# Designing a minibinder for holo-[acyl-carrier-protein] synthase

The target is holo-[acyl-carrier-protein] synthase from a Syntrophomonadaceae bacterium.

Target sequence: MIGIDLIEIERLKAAMLRTGRFKTRVFTPDEISYCESKANPYQSFAARFAAREAFRKLHPSFTAGIQYHEVEVAVGPEGRPFFKLHGEALVRVEKLNIGHIDLSLSHAGDYAMAAAVAVVEYKGG

Starting binder: SSELEKELKKLEKENEETAKEIQKKLKKLKKLMKKADDDDDDDDDDDDDDEDDADKKIKAMFKTLRKLAKKYNKQQEEIFILKAALS

A model of the two together, with the target as the first chain:
């Protein structure tokens, strides 16, 4: 399964600046702390928003009923991003027997992009 | 049946080709995004209206990638069904 998303960084920035609640509704405290430590925080925020949209595009059962905070982007060793899933997002991934989701983030110029790749493990066979 | 096995092999090959095309276009998209980030304008460049063209190319490439990703996911679903029928 593959999900991809592209977002204009300035559109996300405008949404975040228009209402102070957007940031805290969409991103976890750990994500906010990480992104705000960067010289250009809106690039990092936009990439993480694109990651959430890429996740939703992996499977039809992910399109609704999953809150933004449930699809957290964490940073592992050497700065590699990965999904830290919570709540319903985690339950649905487990129900589909998804063993791993690879996440790639990029930003350059006016755009941020995310690509998510999931492999379903066929149980019993 | 051998017809289902033949269909499965054909579909697996098509799915691999779709994955390769996705990887190729993702690499191109990243290059287009990086080229648009380059604000170094050569004085003798012939395409000073390129910012709108670069934006259109990025969006068009992404639209193609989304179509390919949907195709890949549909092929994966069909492969899963065929494998279950053969097991």
């Amino acid at each position: 399964m593959i999900g991809i998303d592209l977002i204009e960084i300035e559109r996300l920035k405008a949404a975040m600046l228009r209402t102070g609640r957007f940031k805290t509704r969409v991103f976890t405290p750990d994500e906010i702390s990480y992104c705000e430590s960067k010289a250009n925080p809106y690039q990092s925020f936009a990439a993480r928003f694109a990651a959430r949209e890429a996740f939703r595009k992996l499977h039809p059962s992910f399109t609704a009923g999953i809150q933004y905070h449930e699809v957290e982007v964490a940073v592992g060793p050497e700065g590699r991003p990965f999904f830290k899933l919570h709540g319903e997002a985690l339950v649905r991934v487990e129900k589909l027997n998804i063993g791993h989701i690879d996440l790639s983030l990029s930003h350059a110029g006016d755009y941020a992009m995310a690509a998510a790749v999931a492999v379903v493990e066929y149980k019993g066979g | 049946s051998s017809e289902l096995e033949k269909e499965l092999k054909k579909l697996e090959k098509e799915n691999e080709e779709t994955a390769k095309e996705i990887q190729k276009k993702l690499k191109k998209l990243k290059k287009l995004m990086k080229k648009a980030d380059d604000d170094d304008d050569d004085d003798d460049d012939d395409d000073d209206d390129d910012e709108d063209d670069a934006d259109k190319k990025i969006k068009a490439m992404f639209k193609t990638l989304r179509k390919l990703a949907k195709k890949y996911n549909k092929q994966q679903e069909e492969i899963f069904i065929l494998k279950a029928a053969l097991s």

All structures and binding outcomes here are computational predictions, and none has been measured.

## M33G + D37W + A84M

What happens when the binder trades methionine for glycine and gains bulk elsewhere? Computed binding goes down against the starting design, our first reference. No reliable pose emerges, so only the old contacts offer clues. In the binder's first helix, M33 rests against target H107, Y111 and M113, while D37 hydrogen-bonds to the backbone of target G109. Glycine probably leaves that surface uncovered, and tryptophan may fit the loop poorly.

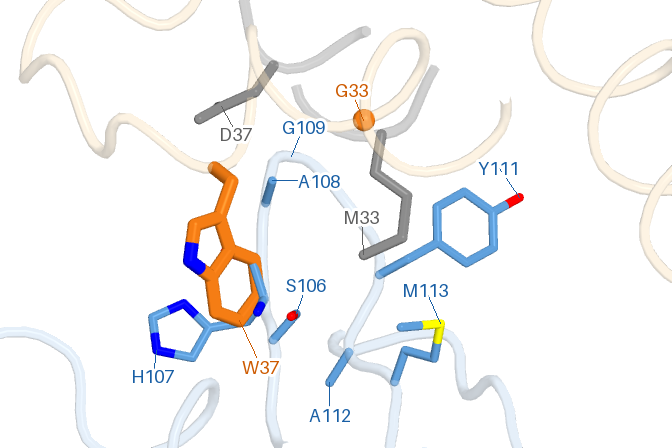
D37W and M33G overlaid on the earlier pose near target H107, G109, Y111 and M113, with old side chains gray, new ones orange and target residues blue. The close-ups each come from a single predicted structure, whose polar contacts are dashed; the text counts only contacts that most of the models share.

## D37E + Q76V

How does a longer acid fare alongside a valine? This mutant is predicted to bind more tightly and becomes the reference. E37 still lies against target A108 and G109, though without the backbone hydrogen bond. V76, in the second helix, grazes target M1, where glutamine had no steady contact. These small differences do not clearly explain the gain.

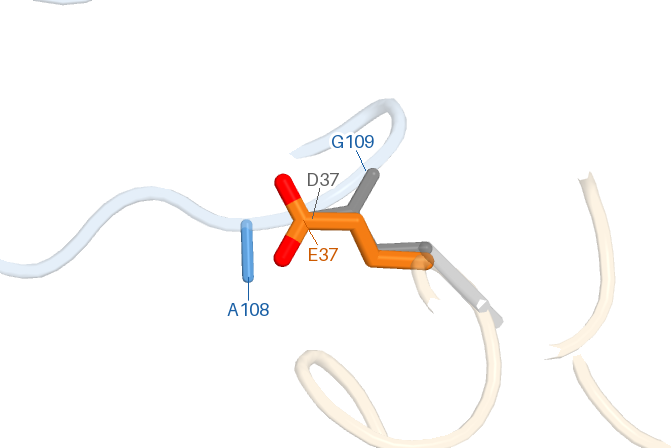
D37E beside target A108 and G109.

## I58M + Y72A + N73I + A84L

What do four nonpolar replacements in the second helix do? Computed binding falls sharply, with no dependable pose. In the reference, Y72 covers target M1 and I2, and N73 hydrogen-bonds to the I2 backbone. Alanine lacks the ring and isoleucine's side chain cannot form that bond, so this end plausibly loses its anchor. Changing I58, which sits on target Y111, may also contribute.

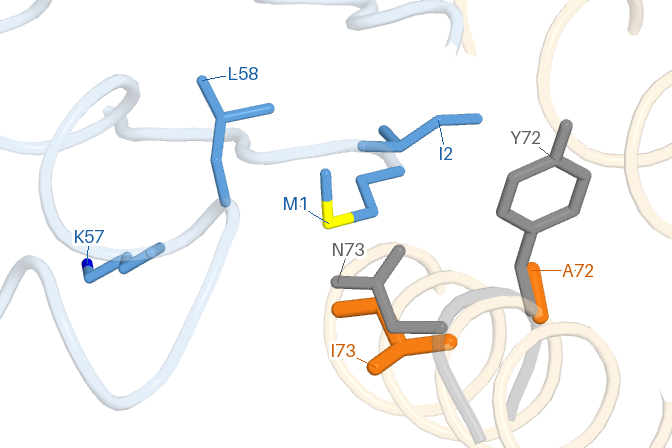
N73I and Y72A overlaid on the earlier pose near target M1, I2 and K57.

## E37R + K59I + F80L + K83R

How does the binder respond when its charges are rearranged? It is predicted to bind much more weakly, in a shifted pose. R37 leaves the target's A108–G109 turn, and L80 loses touch with target Y122. I59 meets target A108 and Y111 but gives up lysine's salt bridge to target E8. Although binder D55 gains contacts at the turn, L26 and L29 come off target M113, suggesting that the first helix is poorly seated.

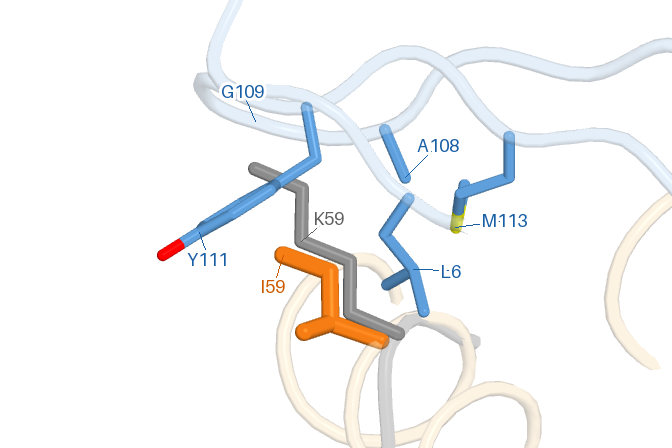
K59I near target L6, A108 and Y111, with the old binder overlaid on the new pose.

## L65H + A69L + A84S

What follows from changing size and polarity along the second helix? Computed binding drops steeply, and the pose is uncertain. In the reference, L65 lies on target I4, and A69 lightly brushes target I2 and I4. Histidine may be too polar for this hydrophobic strand, and leucine may crowd the space alanine occupies.

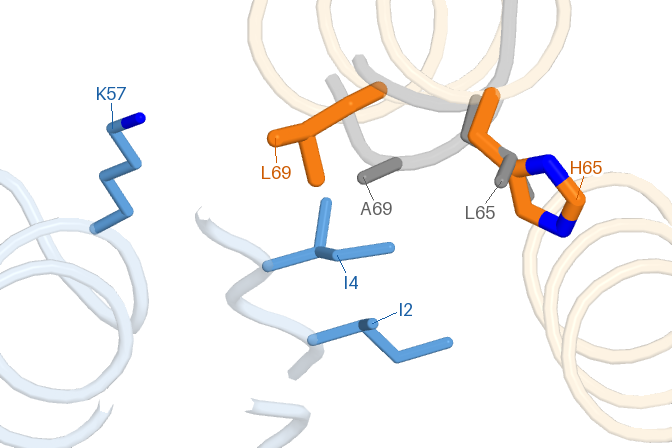
A69L and L65H near target I2, I4 and K57.

## D40Q + F62N + R66Q

What if three neutral amides replace an acid, a ring and a base? The mutant is predicted to bind more tightly, and all three carry forward. D40 sat near the target's negative D110, and R66 near its positive K57, so both repulsions disappear. Q66 now hydrogen-bonds to K57 and the target's I4 backbone, while E37 gains a bond to the G109 backbone. N62 touches only target L6, where phenylalanine also covered I4 and D5. Better polar matching probably outweighs the reduced packing.

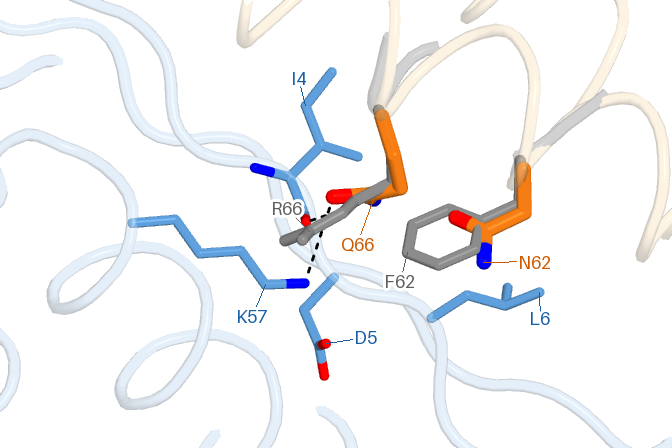
F62N and R66Q beside target I4, D5, L6 and K57.

## L26I + E37Q + Q40R + L65D

How do new charges combine with two conservative swaps? Computed binding goes down. R40 forms a salt bridge with target D110, and I26 and Q37 preserve their predecessors' contacts. However, D65 only skims target I4, and binder F80 loses target V120. Placing a carboxylate against a hydrophobic side chain likely costs more than the salt bridge returns.

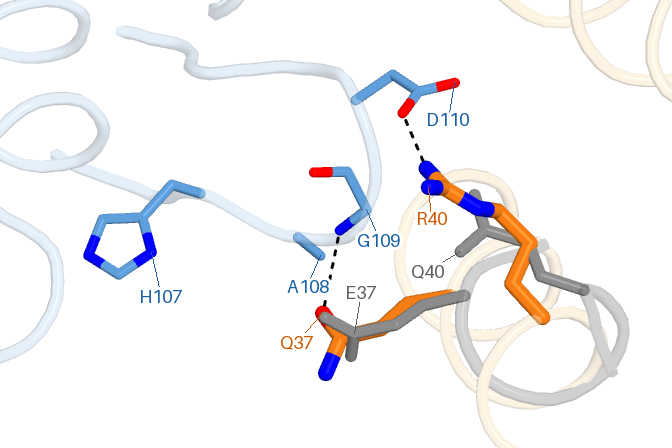
E37Q and Q40R near target A108, G109 and D110.

## K30M + E37A + I58N + N73E

What comes of altering two positions in each helix? Predicted binding is far weaker, and no convincing pose is found. All four original residues touch the target: K30 at M113, E37 at the A108–G109 turn, I58 at Y111 and N73 at M1 and I2. Alanine cannot supply E37's hydrogen bond, and glutamate lacks the donor group of N73. Any of these changes could matter.

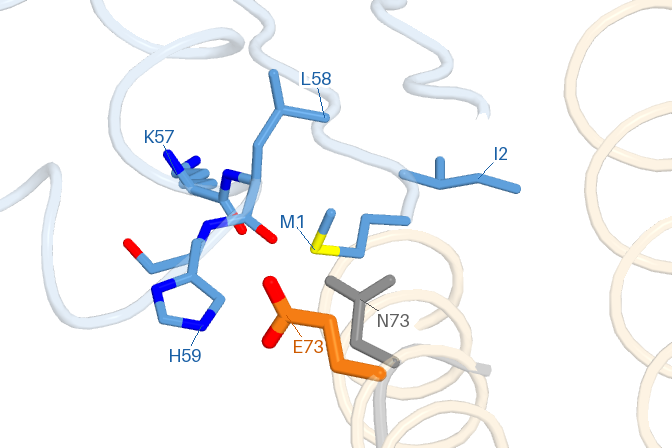
N73E overlaid on the earlier pose near target M1, I2 and K57.

## A36L + N62Y

What do two larger side chains bring? This mutant is predicted to bind more weakly. L36 reaches target D110 and Y111, while Y62 spreads over target I4, D5 and L6 and hydrogen-bonds to D5 and K57. Yet binder Q66 loses its bond to K57, E37 loses its bond to G109, and M33 leaves M113. Tyrosine may be displacing interactions more useful than its own.

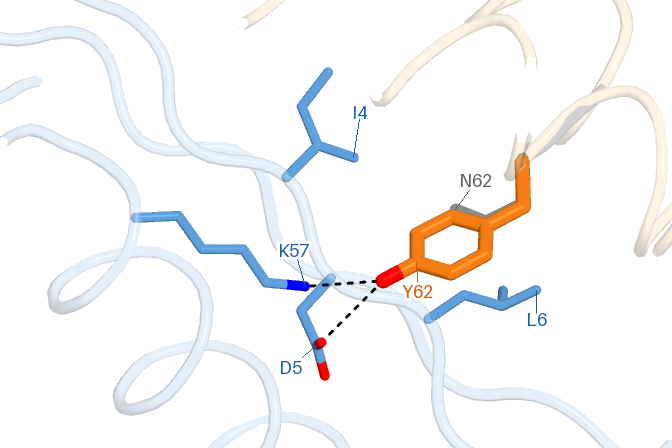
N62Y beside target I4, D5, L6 and K57.

## D55N + N62F + Q66R

What if two starting residues return and an aspartate becomes neutral? Computed binding goes down a long way. F62 regains its broad packing, but R66 cannot hold glutamine's hydrogen bonds to target I4 and K57. N55 still touches target Y111 but without aspartate's hydrogen bond. The result suggests that aromatic coverage does not make up for these polar contacts.

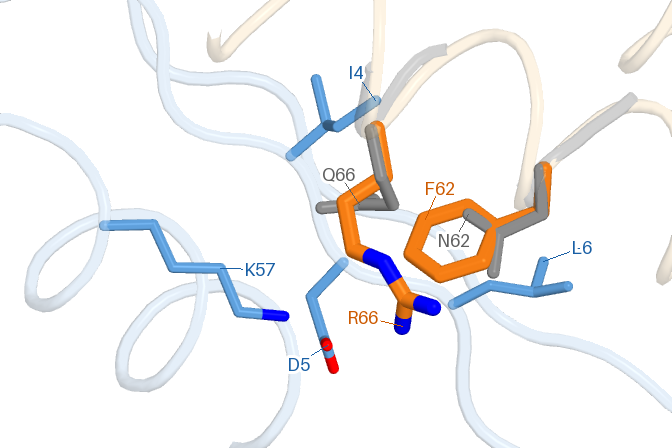
N62F and Q66R beside target I4, D5, L6 and K57.

## E5K + A19G + L29A + N62H

How does histidine at 62 fare with three first-helix substitutions? The mutant is predicted to bind much more weakly. H62 adds a hydrogen bond to the target's L6 backbone and A29 still meets target M113, but E37 loses its bond to G109. Binder positions 5 and 19 have no steady target contact. The contacts hardly account for so large a drop, though glycine may destabilize the helix.

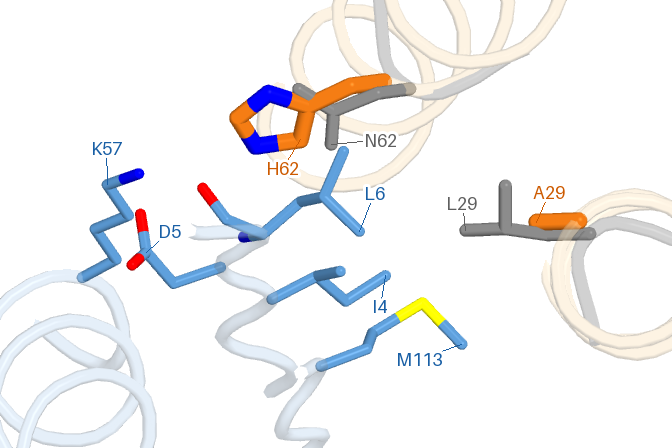
N62H and L29A near target L6 and M113.

## I22F + N62Q + Q66T + F80L

What happens when four side chains change size but stay uncharged? Computed binding declines. F22 extends from target I2 to I4 and A115, Q62 stays on target L6, and L80 touches target V120 and Y122. T66, however, makes neither of glutamine's hydrogen bonds, probably because it is too short. Binder L26 also moves from target I4 to A115, and L29 leaves M113, so the new packing partly replaces old packing.

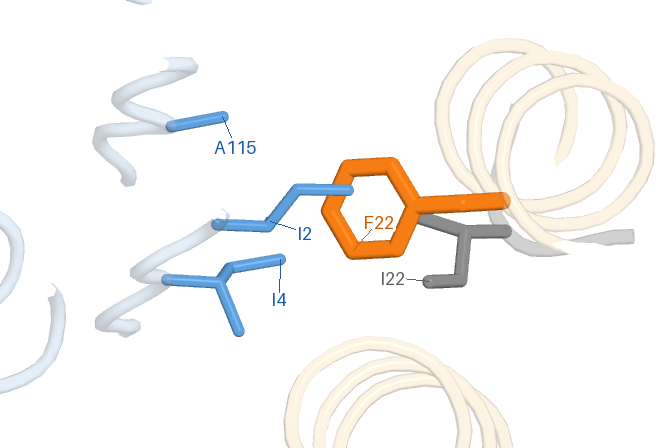
I22F beside target I2, I4 and A115.

## K34Q + A36L + E78R + F80L

How do A36L and F80L behave in new company? Computed binding goes up, making this mutant the reference. L36 packs against target D110 and Y111, which alanine did not steadily reach, and L80 keeps the contact with target V120. Q34 only grazes target A108, and R78 has no steady target contact. L36 is a plausible contributor, which would point to tyrosine as the problem in A36L + N62Y, but no mutant tests it alone.

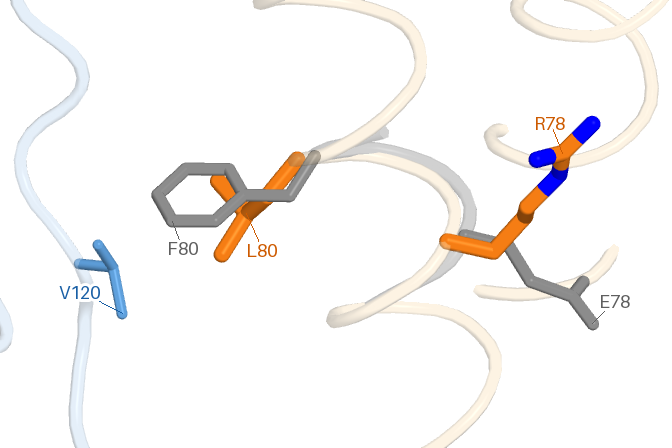
F80L and E78R, with target V120.

## Q34M + A69W

What is the effect of adding methionine and tryptophan? Predicted binding weakens greatly. M34 brushes target A108 much as glutamine did. W69 packs on target I4 and K57, but binder L65 loses I4, L36 loses D110, and K83 loses its backbone hydrogen bond to Y122. The large ring may wedge the helix away from the target.

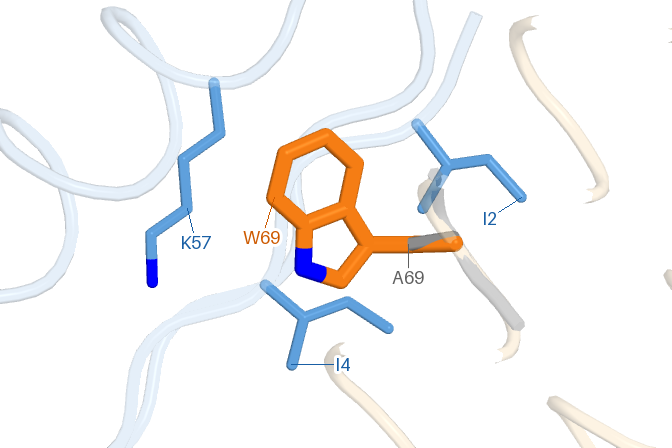
A69W beside target I2, I4 and K57.

## A69L + N73D

What about a leucine and an aspartate one helical turn apart? Computed binding plunges, leaving no trustworthy pose. In the reference, N73 hydrogen-bonds to the backbones of target I2 and K57. Aspartate has a similar shape but cannot donate a hydrogen bond from its side chain. Leucine may add crowding, consistent with every enlargement tried at 69.

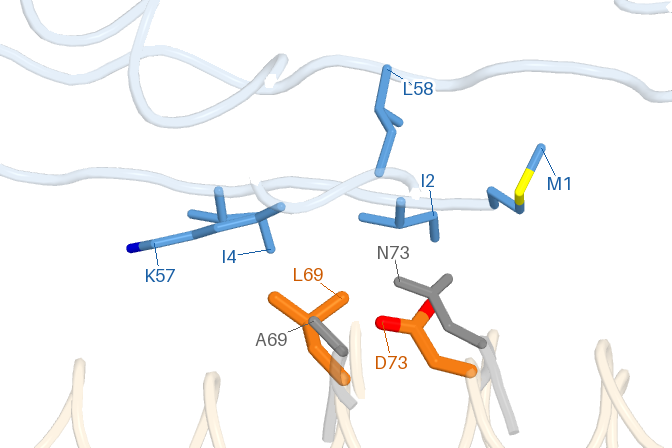
N73D and A69L overlaid on the earlier pose near target M1, I2, I4 and K57.

## N73D + A84Y

How does the same aspartate fare with tyrosine at 84? The mutant is predicted to bind more weakly. D73 keeps target M1 and the I2 backbone bond, but loses the K57 backbone bond and packing on I2. Y84 merely grazes target Y122, as alanine did, and binder L36 loses D110. The missing amide is the likeliest cause, and the milder decline suggests that A69L added to the previous loss.

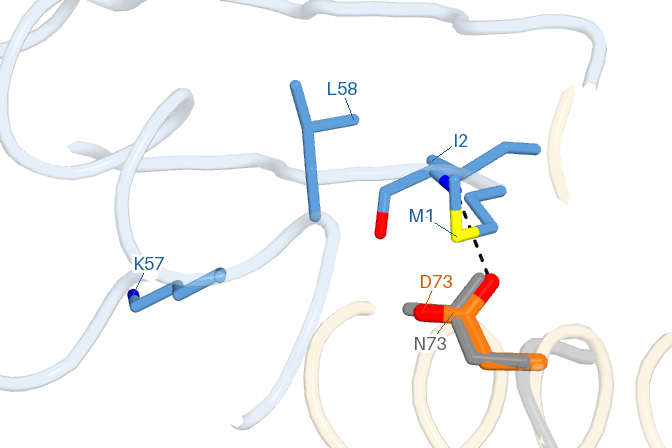
N73D near target M1, I2 and K57.

## What the target wants

The best design is the K34Q + A36L + E78R + F80L mutant, which also carries D37E, Q76V, D40Q, F62N and R66Q. It is predicted to bind far more tightly than the starting binder, with a confidently modelled interface.

Final binder: SSELEKELKKLEKENEETAKEIQKKLKKLKKLMQKLEDDQDDDDDDDDDDEDDADKKIKAMNKTLQKLAKKYNKQVERILILKAALS

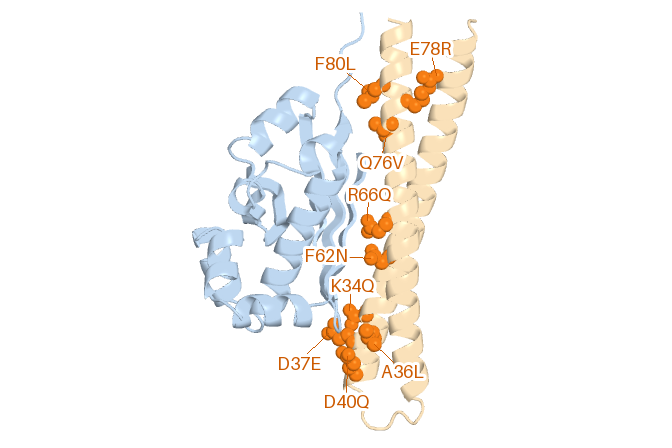
The final complex, with the target pale blue, the binder pale orange and side chains that differ from the start as orange spheres.

Since every mutant combines substitutions, preferences at single positions are inferences. The predictions favor hydrophobic cover for the target's strands: binder I22 and Y72 on I2, L26 and L65 on I4, L29 and M33 on M113, L36 and I58 on Y111, and L80 on V120.

They also favor precisely placed polar groups. Binder Q66 and N73 offer amides to the target's exposed backbone and K57, with a compact N62 nearby on L6. Around the target's turn, binder E37 bonds to G109, Q40 to D110 and D55 to Y111.

The computed results argue against enlarging A69, putting polar groups at 65 or rings at 62, replacing the amides at 66 and 73, and placing a positive charge beside target K57. Extra contacts appear to help only when the existing packing and hydrogen bonds survive.